# Mutating a nanobody against a bacterial maturase

The target is a maturase from the Terrabacteria group, possibly a single domain of it: MHDSDFRIVTRFQSEFRGLAEYYQLAYNRHRLGLLRWITERSLTKTLGHKNKISVNKVWNRYRATWQTPAGPRRGLQVKVERGKGKKPLVARWGGVSLARRTTRVTLKDELPVVWRKRPAELIDRLMSGRCELCKAQTEVEVHHIRRLSDLRPGSQVQQPDWAKQMASRRRKALIVCRDCHSGIHSGPSVRQDSVESTLESRVR

The binder starts as this 114-residue nanobody: QVQLQESGGGLVQAGGSLRLSCAASGSLSSDYIMGWYRQAPGKQREFVAISYGGLTLYAGSVKGRFTISRDNAKNTVYLQMNSLEPEDTAVYYCNVYEPGGDYWGQGTQVTVSA

Here is the predicted structure of the unmutated complex.
């Protein structure tokens, strides 16, 4: 009970925003849309599993619309009240722009080569259905970091196996099953609680 | 608030072909993904193909044999299945995704006899 729905939604939004920024020059709008689709399904299944409710009930609980300078956006919203006199904390999933701006095209007509190489790799890894930590064939999620330097919690703290793997390959995205992803977020190393029963209950 | 109707399933001999259709009705945004999944008896539902903005993506087991196509004016997606094998026997489900919505059809049976 250490991860709240607020923290989960904040984390998924931050990770997806990082993915979108990282692949912005390499992906067109529709490939980023596929990444959004995969990530949203992962988020709603994570919230459903945590709260022991269906994905439909997750949407019923958290569906929201909010205004941005670029117009209304739809998604998920979690509010946490902070007590008297303080505005609630709000976590949102959705509204990340998928359009490359754009207007000031820093790339000319040479975009396709880089674009094809990067998008194909990540999408292919996701669609393979294999966890890159435990190798289980099950539904997988993306764990993303903003910078490679974020993989080090400090010189005196032992680096977790997932962080070692990302650092050794200089990757900002790791494909993991839900259990391994939860282990990343709950501590420095992967926790395998209920691995056998969890693996049997997951959808490929 | 979206309803999906699959059609085109049936019984076919190995090596044969079928074409599935799925028409979406109801309120859809202008930016949605359509696709096909399947579930064989005793197995988990698995991805078959999706179509989004001119992009197509296929499961490795069907690539080269199945072709997804889409008619945006009719909000309809098709799956042309060629060179069918008994292992393709399953209930095929249409899926539509938009931000905030993930919709499934009731499925159409495809049976491939040896």
């Amino acid at each position: 009970m250490h991860d709240s729905d607020f923290r989960i939604v904040t984390r998924f939004q931050s990770e997806f925003r990082g993915l979108a920024e990282y692949y912005q020059l390499a992906y067109n709008r529709h490939r980023l849309g596929l990444l959004r689709w995969i990530t949203e399904r992962s988020l709603t299944k994570t919230l459903g599993h945590k709260n022991k409710i269906s994905v439909n009930k997750v949407w019923n609980r958290y569906r929201a619309t909010w205004q941005t300078p670029a117009g209304p956006r739809r998604g998920l919203q979690v509010k946490v009240e902070r007590g008297k006199g303080k505005k609630p904390l709000v976590a949102r999933w959705g509204g990340v722009s998928l359009a490359r701006r754009t207007t000031r095209v820093t790339l000319k007509d040479e975009l396709p080569v880089v674009w094809r190489k990067r998008p194909a790799e990540l999408i292919d890894r996701l669609m393979s259905g294999r966890c890159e930590l435990c190798k289980a064939q099950t539904e997988v999620e993306v764990h993303h970091i903003r910078r490679l330097s974020d993989l080090r919690p400090g010189s005196q703290v032992q680096q977790p196996d997932w962080a070692k793997q990302m650092a050794s390959r200089r990757r900002k995205a790791l494909i993991v099953c839900r259990d391994c992803h939860s282990g990343i977020h709950s501590g420095p190393s992967v926790r395998q609680d209920s691995v056998e029963s969890t693996l049997e209950s997951r959808v490929r | 608030q979206v309803q999906l109707q699959e059609s085109g399933g049936g019984l076919v001999q190995a090596g044969g072909s079928l074409r599935l259709s799925c028409a979406a009705s109801g309120s859809l945004s202008s930016d949605y993904i359509m696709g096909w999944y399947r579930q064989a008896p005793g197995k988990q539902r698995e991805f078959v193909a999706i179509s989004y903005g001119g992009l197509t993506l296929y499961a490795g087991s069907v690539k080269g044999r199945f072709t997804i196509s889409r008619d945006n004016a009719k909000n309809t997606v098709y799956l042309q299945m060629n060179s069918l094998e008994p292992e393709d026997t399953a209930v095929y489900y249409c899926n539509v995704y938009e931000p905030g919505g993930d919709y499934w059809g009731q499925g159409t049976q495809v049976t491939v006899s040896a």

Numbering is sequential along each chain and follows no antibody scheme. The structures and binding changes all come from computer modelling of each interface, and none is measured.

The site is largely helical, with target Leu34, Trp37 and Met127 offering nonpolar surface among several arginines. Binder Ile33 (CDR1), Ile50 (CDR2) and Tyr97 (CDR3) gather around target Trp37. Binder Tyr52 and Leu55 lie against target His30, while the CDR3 backbone hydrogen-bonds to target Arg63 and Arg74. Each mutant is made from and compared with the working design, the best so far, which at first is the starting nanobody.

## Asp31Val and Tyr97Ile

Together, Asp31Val and Tyr97Ile are predicted to destabilize the complex greatly, and both are dropped. Binder Asp31 forms a salt bridge with target Arg29, and binder Tyr97 rests on target Trp37 while hydrogen-bonding to Glu40. Neither replacement can make those polar bonds, which may explain the loss, but the mutant has no reliable modelled position and neither mutation can be singled out.

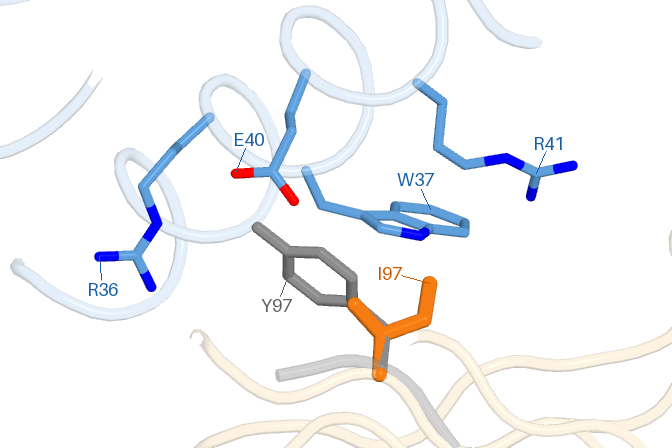
Tyr97Ile overlaid on the earlier pose, with the old side chain gray, the new one orange, and target Arg36, Trp37, Glu40 and Arg41 blue. In every panel, a dashed line is a polar contact in that particular model; the text counts only contacts that most of the models share.

## Gly53Phe

Gly53Phe leaves predicted stability about the same and is not kept. The CDR2 glycine only grazes target His30, whereas phenylalanine lies against it, and binder Leu55 gains contact with target Leu34. Added contact does not necessarily improve a design.

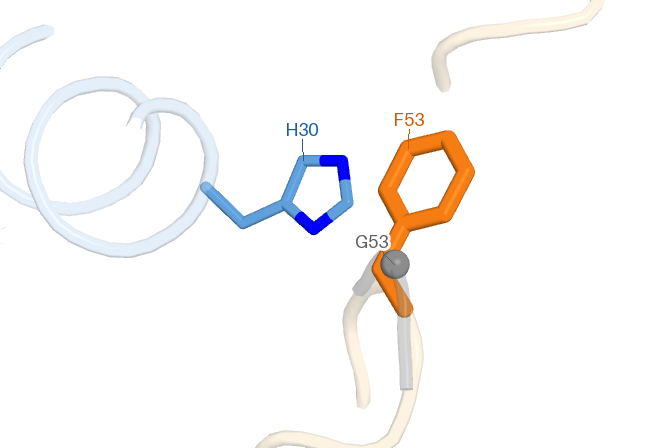
Gly53Phe beside target His30.

## Ser29Met and Ile33Arg

A large destabilization is predicted for Ser29Met with Ile33Arg, so the working design stands. Binder Ser29 has no steady partner, but binder Ile33 sits on target Trp37. Crowding a long, positive side chain into that spot may be costly, although the mutant cannot be placed with confidence and the methionine could contribute.

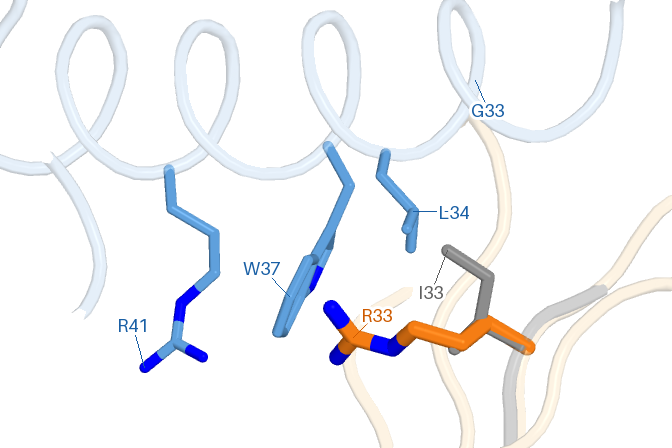
Ile33Arg overlaid on the earlier pose, with target Gly33, Leu34, Trp37 and Arg41.

## Tyr52Gln

Tyr52Gln is predicted to be roughly neutral, and tyrosine stays. Its ring covers target His30, Gly33 and Leu34, while glutamine hydrogen-bonds to the backbone of that leucine. The nanobody shifts, and its Leu55 leaves target His30. The new bond plausibly offsets the lost packing.

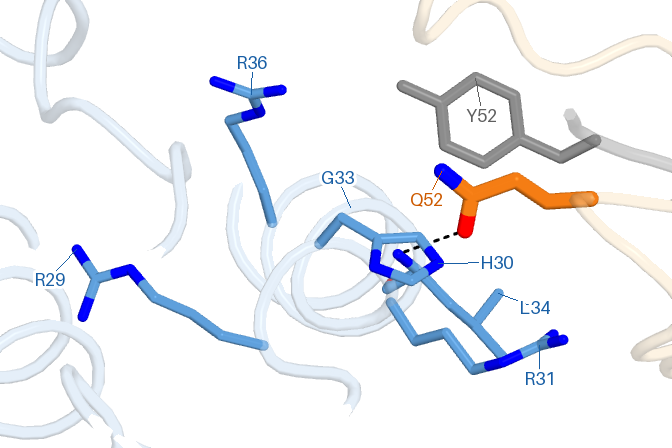
Tyr52Gln among target His30, Gly33, Leu34 and Arg36.

## Ile33Tyr

Ile33Tyr is predicted to stabilize the complex and enters the working design. Isoleucine offers only nonpolar contact with target Trp37. Tyrosine keeps that contact, lies against target Gly33, and hydrogen-bonds to both that glycine's backbone and target Arg36. Binder Leu55 and Leu57 also pick up target Leu34 and Ile38, respectively.

A glycine leaves the backbone of a helix unusually exposed. Tyrosine seems to suit this opening, with a flat ring to cover it and a hydroxyl for the polar groups nearby.

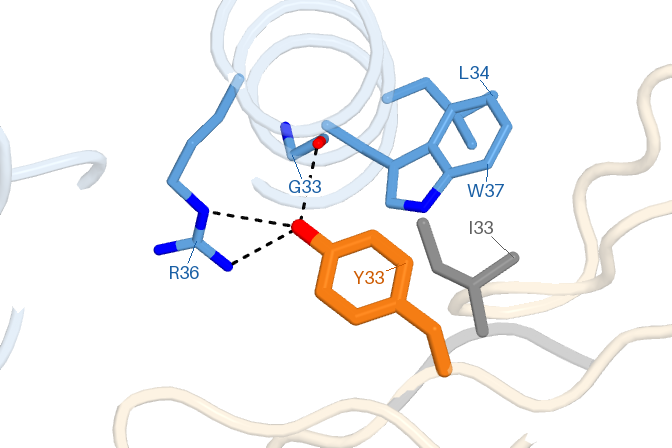
Ile33Tyr with target Gly33, Leu34, Arg36 and Trp37.

## Tyr33Arg and Pro99Glu

Combining Tyr33Arg with Pro99Glu is predicted to destabilize the complex severely, and neither is retained. Binder Pro99 only brushes target Arg74 in the working design, whereas binder Tyr33 is closely engaged with the target helix. Losing the ring is therefore the likelier cause, though removing proline may also loosen CDR3. No dependable pose emerges to settle the matter.

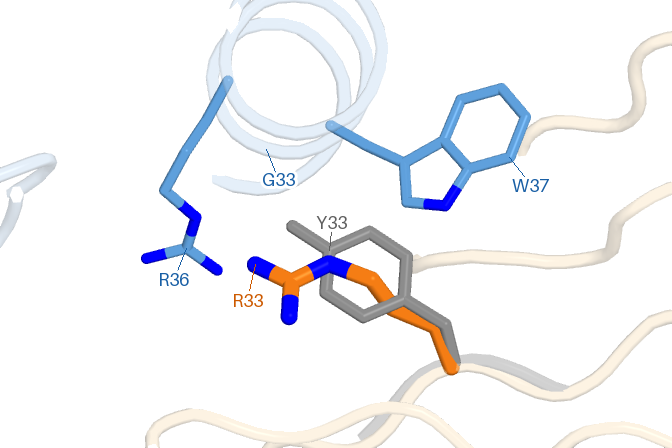
Tyr33Arg overlaid on the earlier pose, with target Gly33, Arg36 and Trp37.

## Tyr33Trp

Tyr33Trp alone brings a large predicted destabilization and is discarded. Tryptophan is aromatic too, but it is bulkier and lacks the hydroxyl available for bonding to target Gly33 and Arg36. The mutant's placement is uncertain, so a poor fit is only an inference, but aromatic character alone appears insufficient.

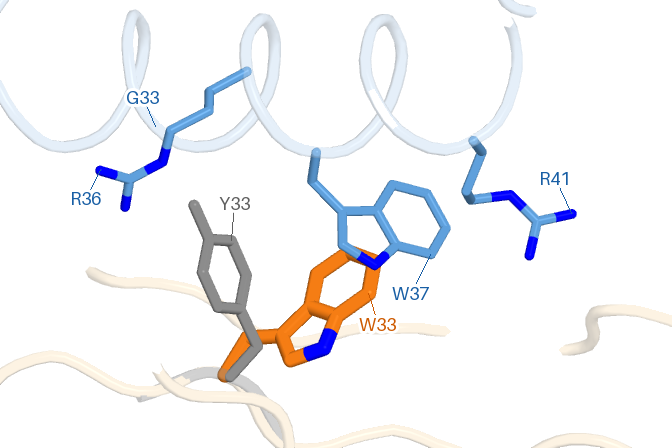
Tyr33Trp overlaid on the earlier pose, with target Gly33, Arg36, Trp37 and Arg41.

## Ile50Pro and Tyr52Lys

Ile50Pro and Tyr52Lys are jointly predicted to destabilize the complex sharply, leaving the working design unchanged. The original side chains cover target Trp37 and the neighbouring His30, Gly33 and Leu34, and the mutant finds no convincing binding position. Proline may distort the strand leading into CDR2, and lysine brings positive charge toward an arginine-rich helix. Either could be responsible.

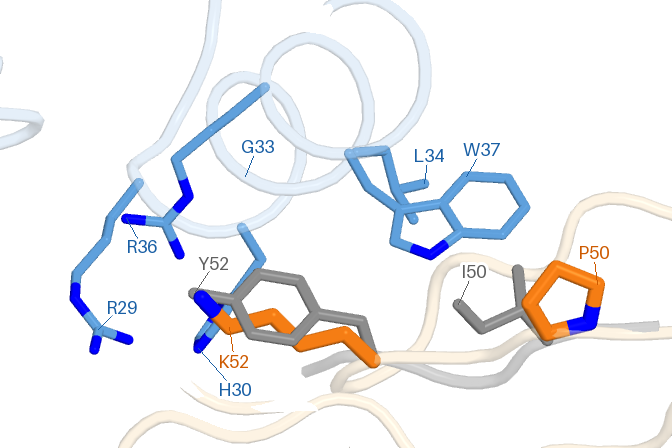
Ile50Pro and Tyr52Lys overlaid on the earlier pose, with target His30, Gly33, Leu34, Arg36 and Trp37.

## Gly100Ala and Gly101Arg

Gly100Ala with Gly101Arg is predicted to stabilize the complex, and both are carried forward. In the preceding design, these CDR3 glycines hardly meet the target. Binder Ala100 now nestles against target Trp59, Arg74 and Gly75, and its backbone hydrogen-bonds to target Arg63.

There are apparent costs: binder Arg101 sits near the like-charged target Arg74, and binder Asp31 loses its salt bridge to target Arg29. Better packing and a less flexible loop may outweigh them, but the gain belongs to the pair.

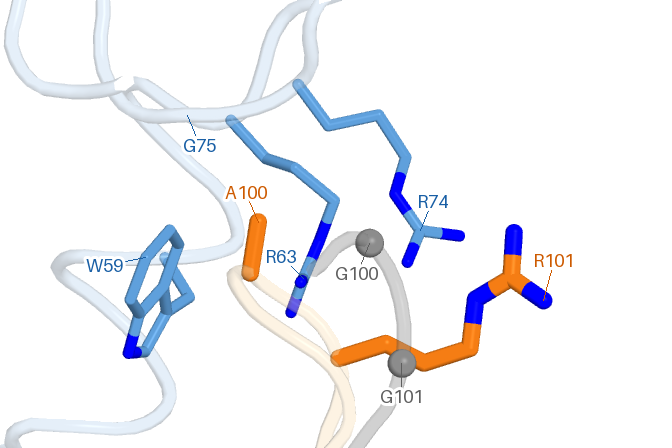
Gly100Ala and Gly101Arg with target Trp59, Arg63, Arg74 and Gly75.

## Leu55Ala and Arg101Tyr

Further stabilization is predicted for Leu55Ala with Arg101Tyr, and this mutant becomes the working design. Binder Ala55 still touches target His30, Arg31 and Leu34 despite its smaller size. Binder Tyr101 lies against target Arg63 and Arg74, replacing a likely repulsion with a ring that suits arginine's flat, charged end.

Elsewhere, the backbone of binder Gly54 gains a hydrogen bond to target His30, binder Tyr33 settles against target Arg36, and binder Tyr52 trades target Leu34 for Leu98. Charge relief and closer seating of CDR2 could both contribute.

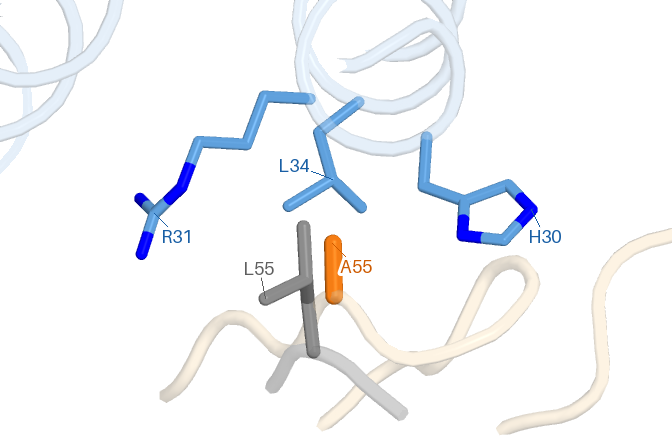
Leu55Ala with target His30, Arg31 and Leu34.

## Tyr33Leu

Tyr33Leu is predicted to destabilize the complex greatly and is rejected. Leucine still reaches target Trp37 but gives up the packing and hydrogen bonds at target Gly33 and Arg36. The effect spreads to CDR2, where Tyr52 loses target Arg36 and Leu98, and Gly54 loses its bond to target His30. New links from binder Tyr52 to target Arg29 and from binder Asp102 to target Arg41 evidently do not compensate.

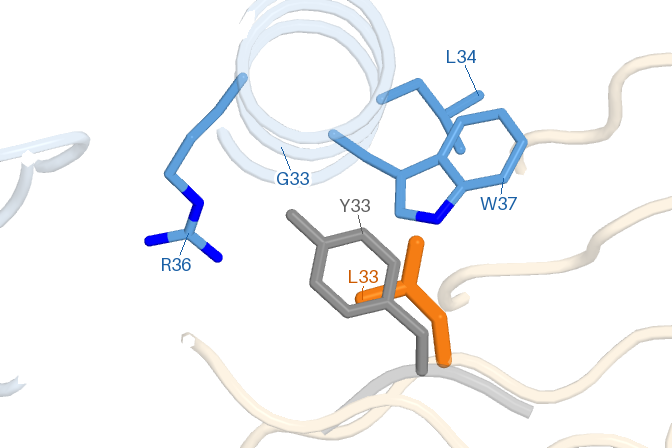
Tyr33Leu with target Gly33, Leu34, Arg36 and Trp37.

## Leu57Phe and Tyr97Leu

For Leu57Phe with Tyr97Leu, the prediction is a large destabilization, so neither is adopted. Binder Leu57 fits among target Leu34, Trp37, Ile38 and Met127, where phenylalanine may be too bulky. Leucine at binder position 97 cannot reproduce tyrosine's hydrogen bond to target Glu40. Without a trustworthy pose, both explanations remain tentative.

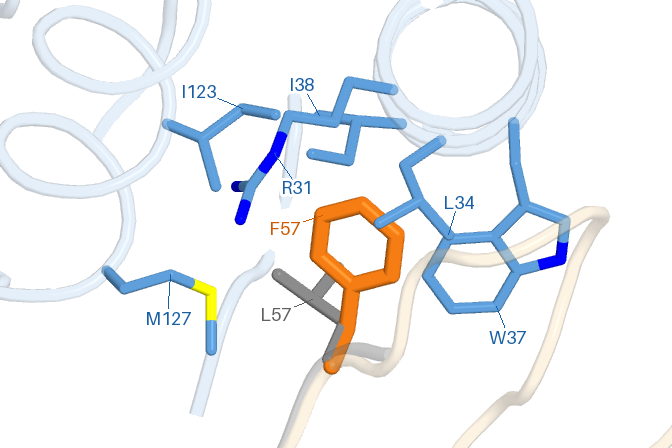
Leu57Phe overlaid on the earlier pose, with target Leu34, Trp37, Ile38, Ile123 and Met127.

## Tyr101Trp

Predicted stability hardly changes with Tyr101Trp, and the working design keeps tyrosine. Either ring rests against target Arg63 and Arg74, suggesting that this spot accepts a larger aromatic group without rewarding it.

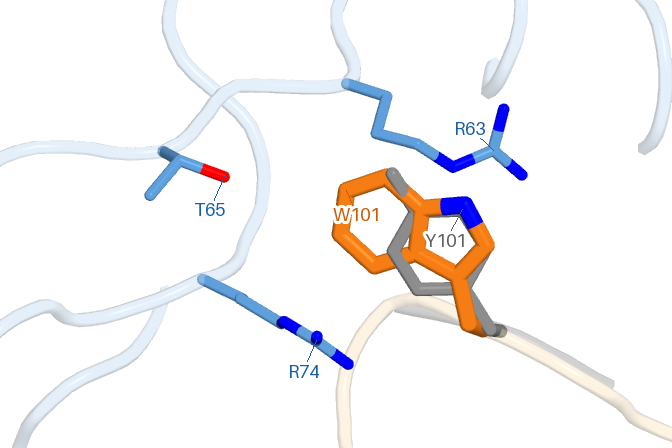
Tyr101Trp with target Arg63, Thr65 and Arg74.

## Tyr33Val and Tyr101Trp

Pairing Tyr33Val with Tyr101Trp is predicted to destabilize the complex strongly, and the mutant is set aside. Binder Trp101 keeps its arginine contacts and is neutral alone, which points to the valine. It scarcely reaches target Trp37 and makes none of tyrosine's hydrogen bonds. CDR2 loses the same contacts as with Tyr33Leu, and new salt bridges to target Arg29 and Arg41 do not rescue the mutant.

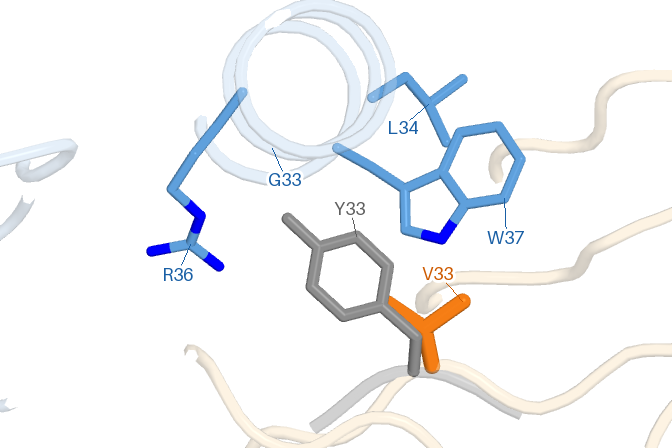
Tyr33Val with target Gly33, Leu34, Arg36 and Trp37.

## Asp31Glu and Tyr52Ser

Asp31Glu plus Tyr52Ser is predicted to destabilize the complex and goes no further. Binder Asp31 now pairs with target Arg36, and glutamate preserves that salt bridge. Serine retains target His30 but loses Gly33, Leu98 and the hydrogen bond to Arg36, while binder Tyr33 and Leu57 also shed some packing. The contacts implicate the serine, although neither mutation is tested alone.

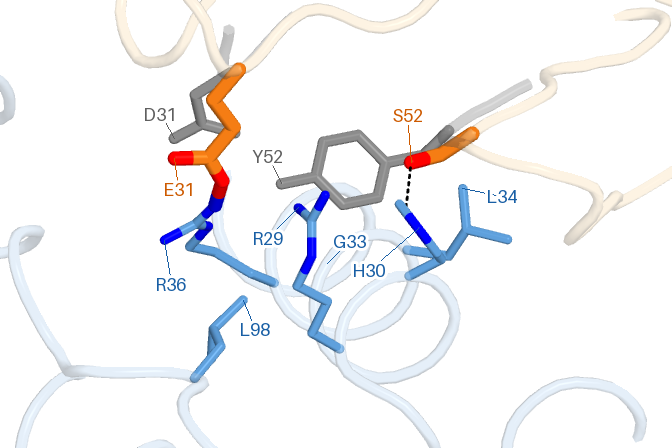
Asp31Glu and Tyr52Ser with target Arg29, His30, Gly33, Arg36 and Leu98.

## Pro99Ile and Ala100Val

Pro99Ile and Ala100Val together have little predicted effect and are not carried forward. Binder Ile99 leans on target Arg74, and binder Val100 touches target Trp59, Arg63, Arg74 and Gly75. Both positions lose their backbone hydrogen bonds, while binder Glu98 gains one to target Arg74. The exchange appears roughly even.

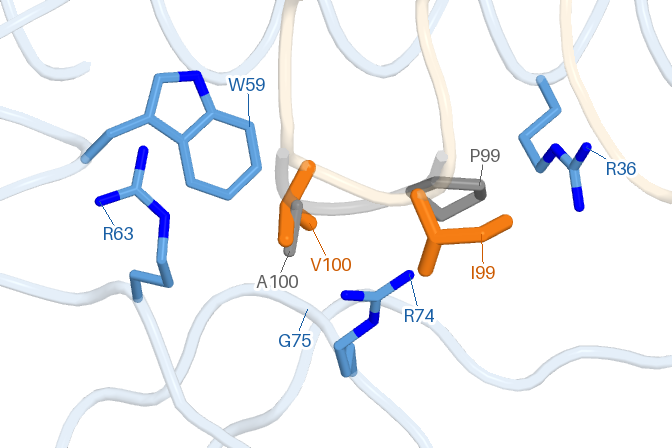
Pro99Ile and Ala100Val with target Trp59, Arg63, Arg74 and Gly75.

## Tyr52Glu

Tyr52Glu is predicted to destabilize the complex severely, so tyrosine remains. Glutamate hydrogen-bonds to target His30 but gives up the ring's packing and the bond to target Arg36. Binder Tyr33 and Gly54 lose contacts too. Since the similarly sized glutamine is tolerated, partial burial of a charge may be the problem, though that comparison comes from an earlier working design.

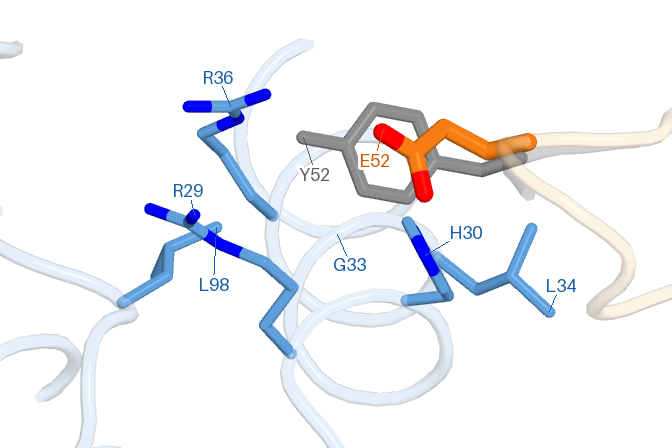
Tyr52Glu with target His30, Gly33, Arg36 and Leu98.

## Asp31Gln

Destabilization is predicted for Asp31Gln, and it is not kept. The salt bridge to target Arg36 disappears, and neutral glutamine finds no lasting partner. Binder Tyr33, Tyr52 and Pro99 also lose contacts. The negative charge may help hold target Arg36 where the nearby tyrosines can engage it.

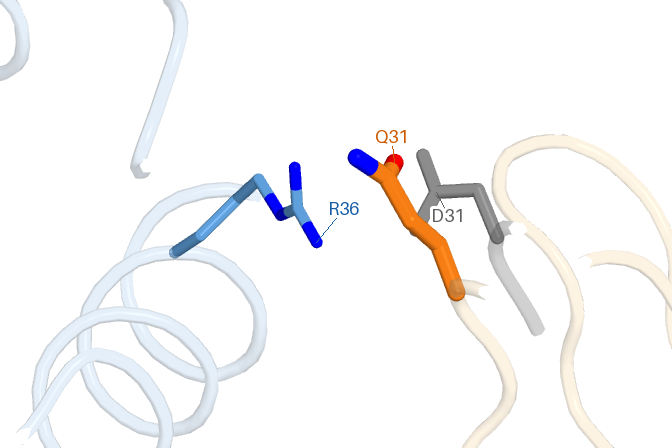
Asp31Gln beside target Arg36.

## The final design

The best design overall carries Ile33Tyr, Leu55Ala, Gly100Ala and Gly101Tyr, the last reached by way of arginine. Its complex is predicted to be far more stable than the starting one, and its interface is modelled with confidence.

Its sequence is: QVQLQESGGGLVQAGGSLRLSCAASGSLSSDYYMGWYRQAPGKQREFVAISYGGATLYAGSVKGRFTISRDNAKNTVYLQMNSLEPEDTAVYYCNVYEPAYDYWGQGTQVTVSA

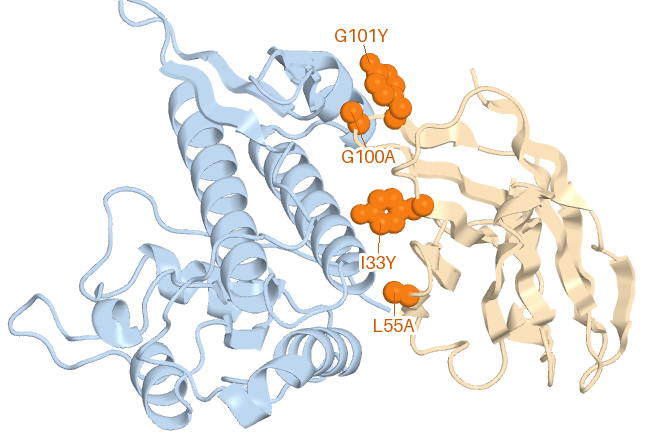
The final complex, with the target pale blue, the binder pale orange, and side chains that differ from the start as orange spheres.

## What this target wants from a binder

The predictions most clearly favor tyrosine at binder position 33, where it covers target Gly33 and Trp37 and hydrogen-bonds to the helix. Beside it, they favor a negative charge at 31 for target Arg36 and an uncharged residue at 52, with tyrosine the best supported. Binder Phe47, Ile50, Leu57 and Tyr97 surround target Trp37, with Tyr97 also bonding to target Glu40. These look worth preserving, though none is tested alone.

Toward target Trp59, Arg63 and Arg74, the predictions favor alanine or valine at binder position 100 and tyrosine or tryptophan at 101, alongside the salt bridge from binder Glu98. Alanine suffices at 55.

They disfavor swapping binder Tyr33 for an aliphatic residue or tryptophan, placing glutamate at 52, and neutralizing 31. Arginine at 33, proline at 50, lysine or serine at 52, phenylalanine at 57 and aliphatic residues at 97 are also suspect, though the evidence comes only from paired mutations.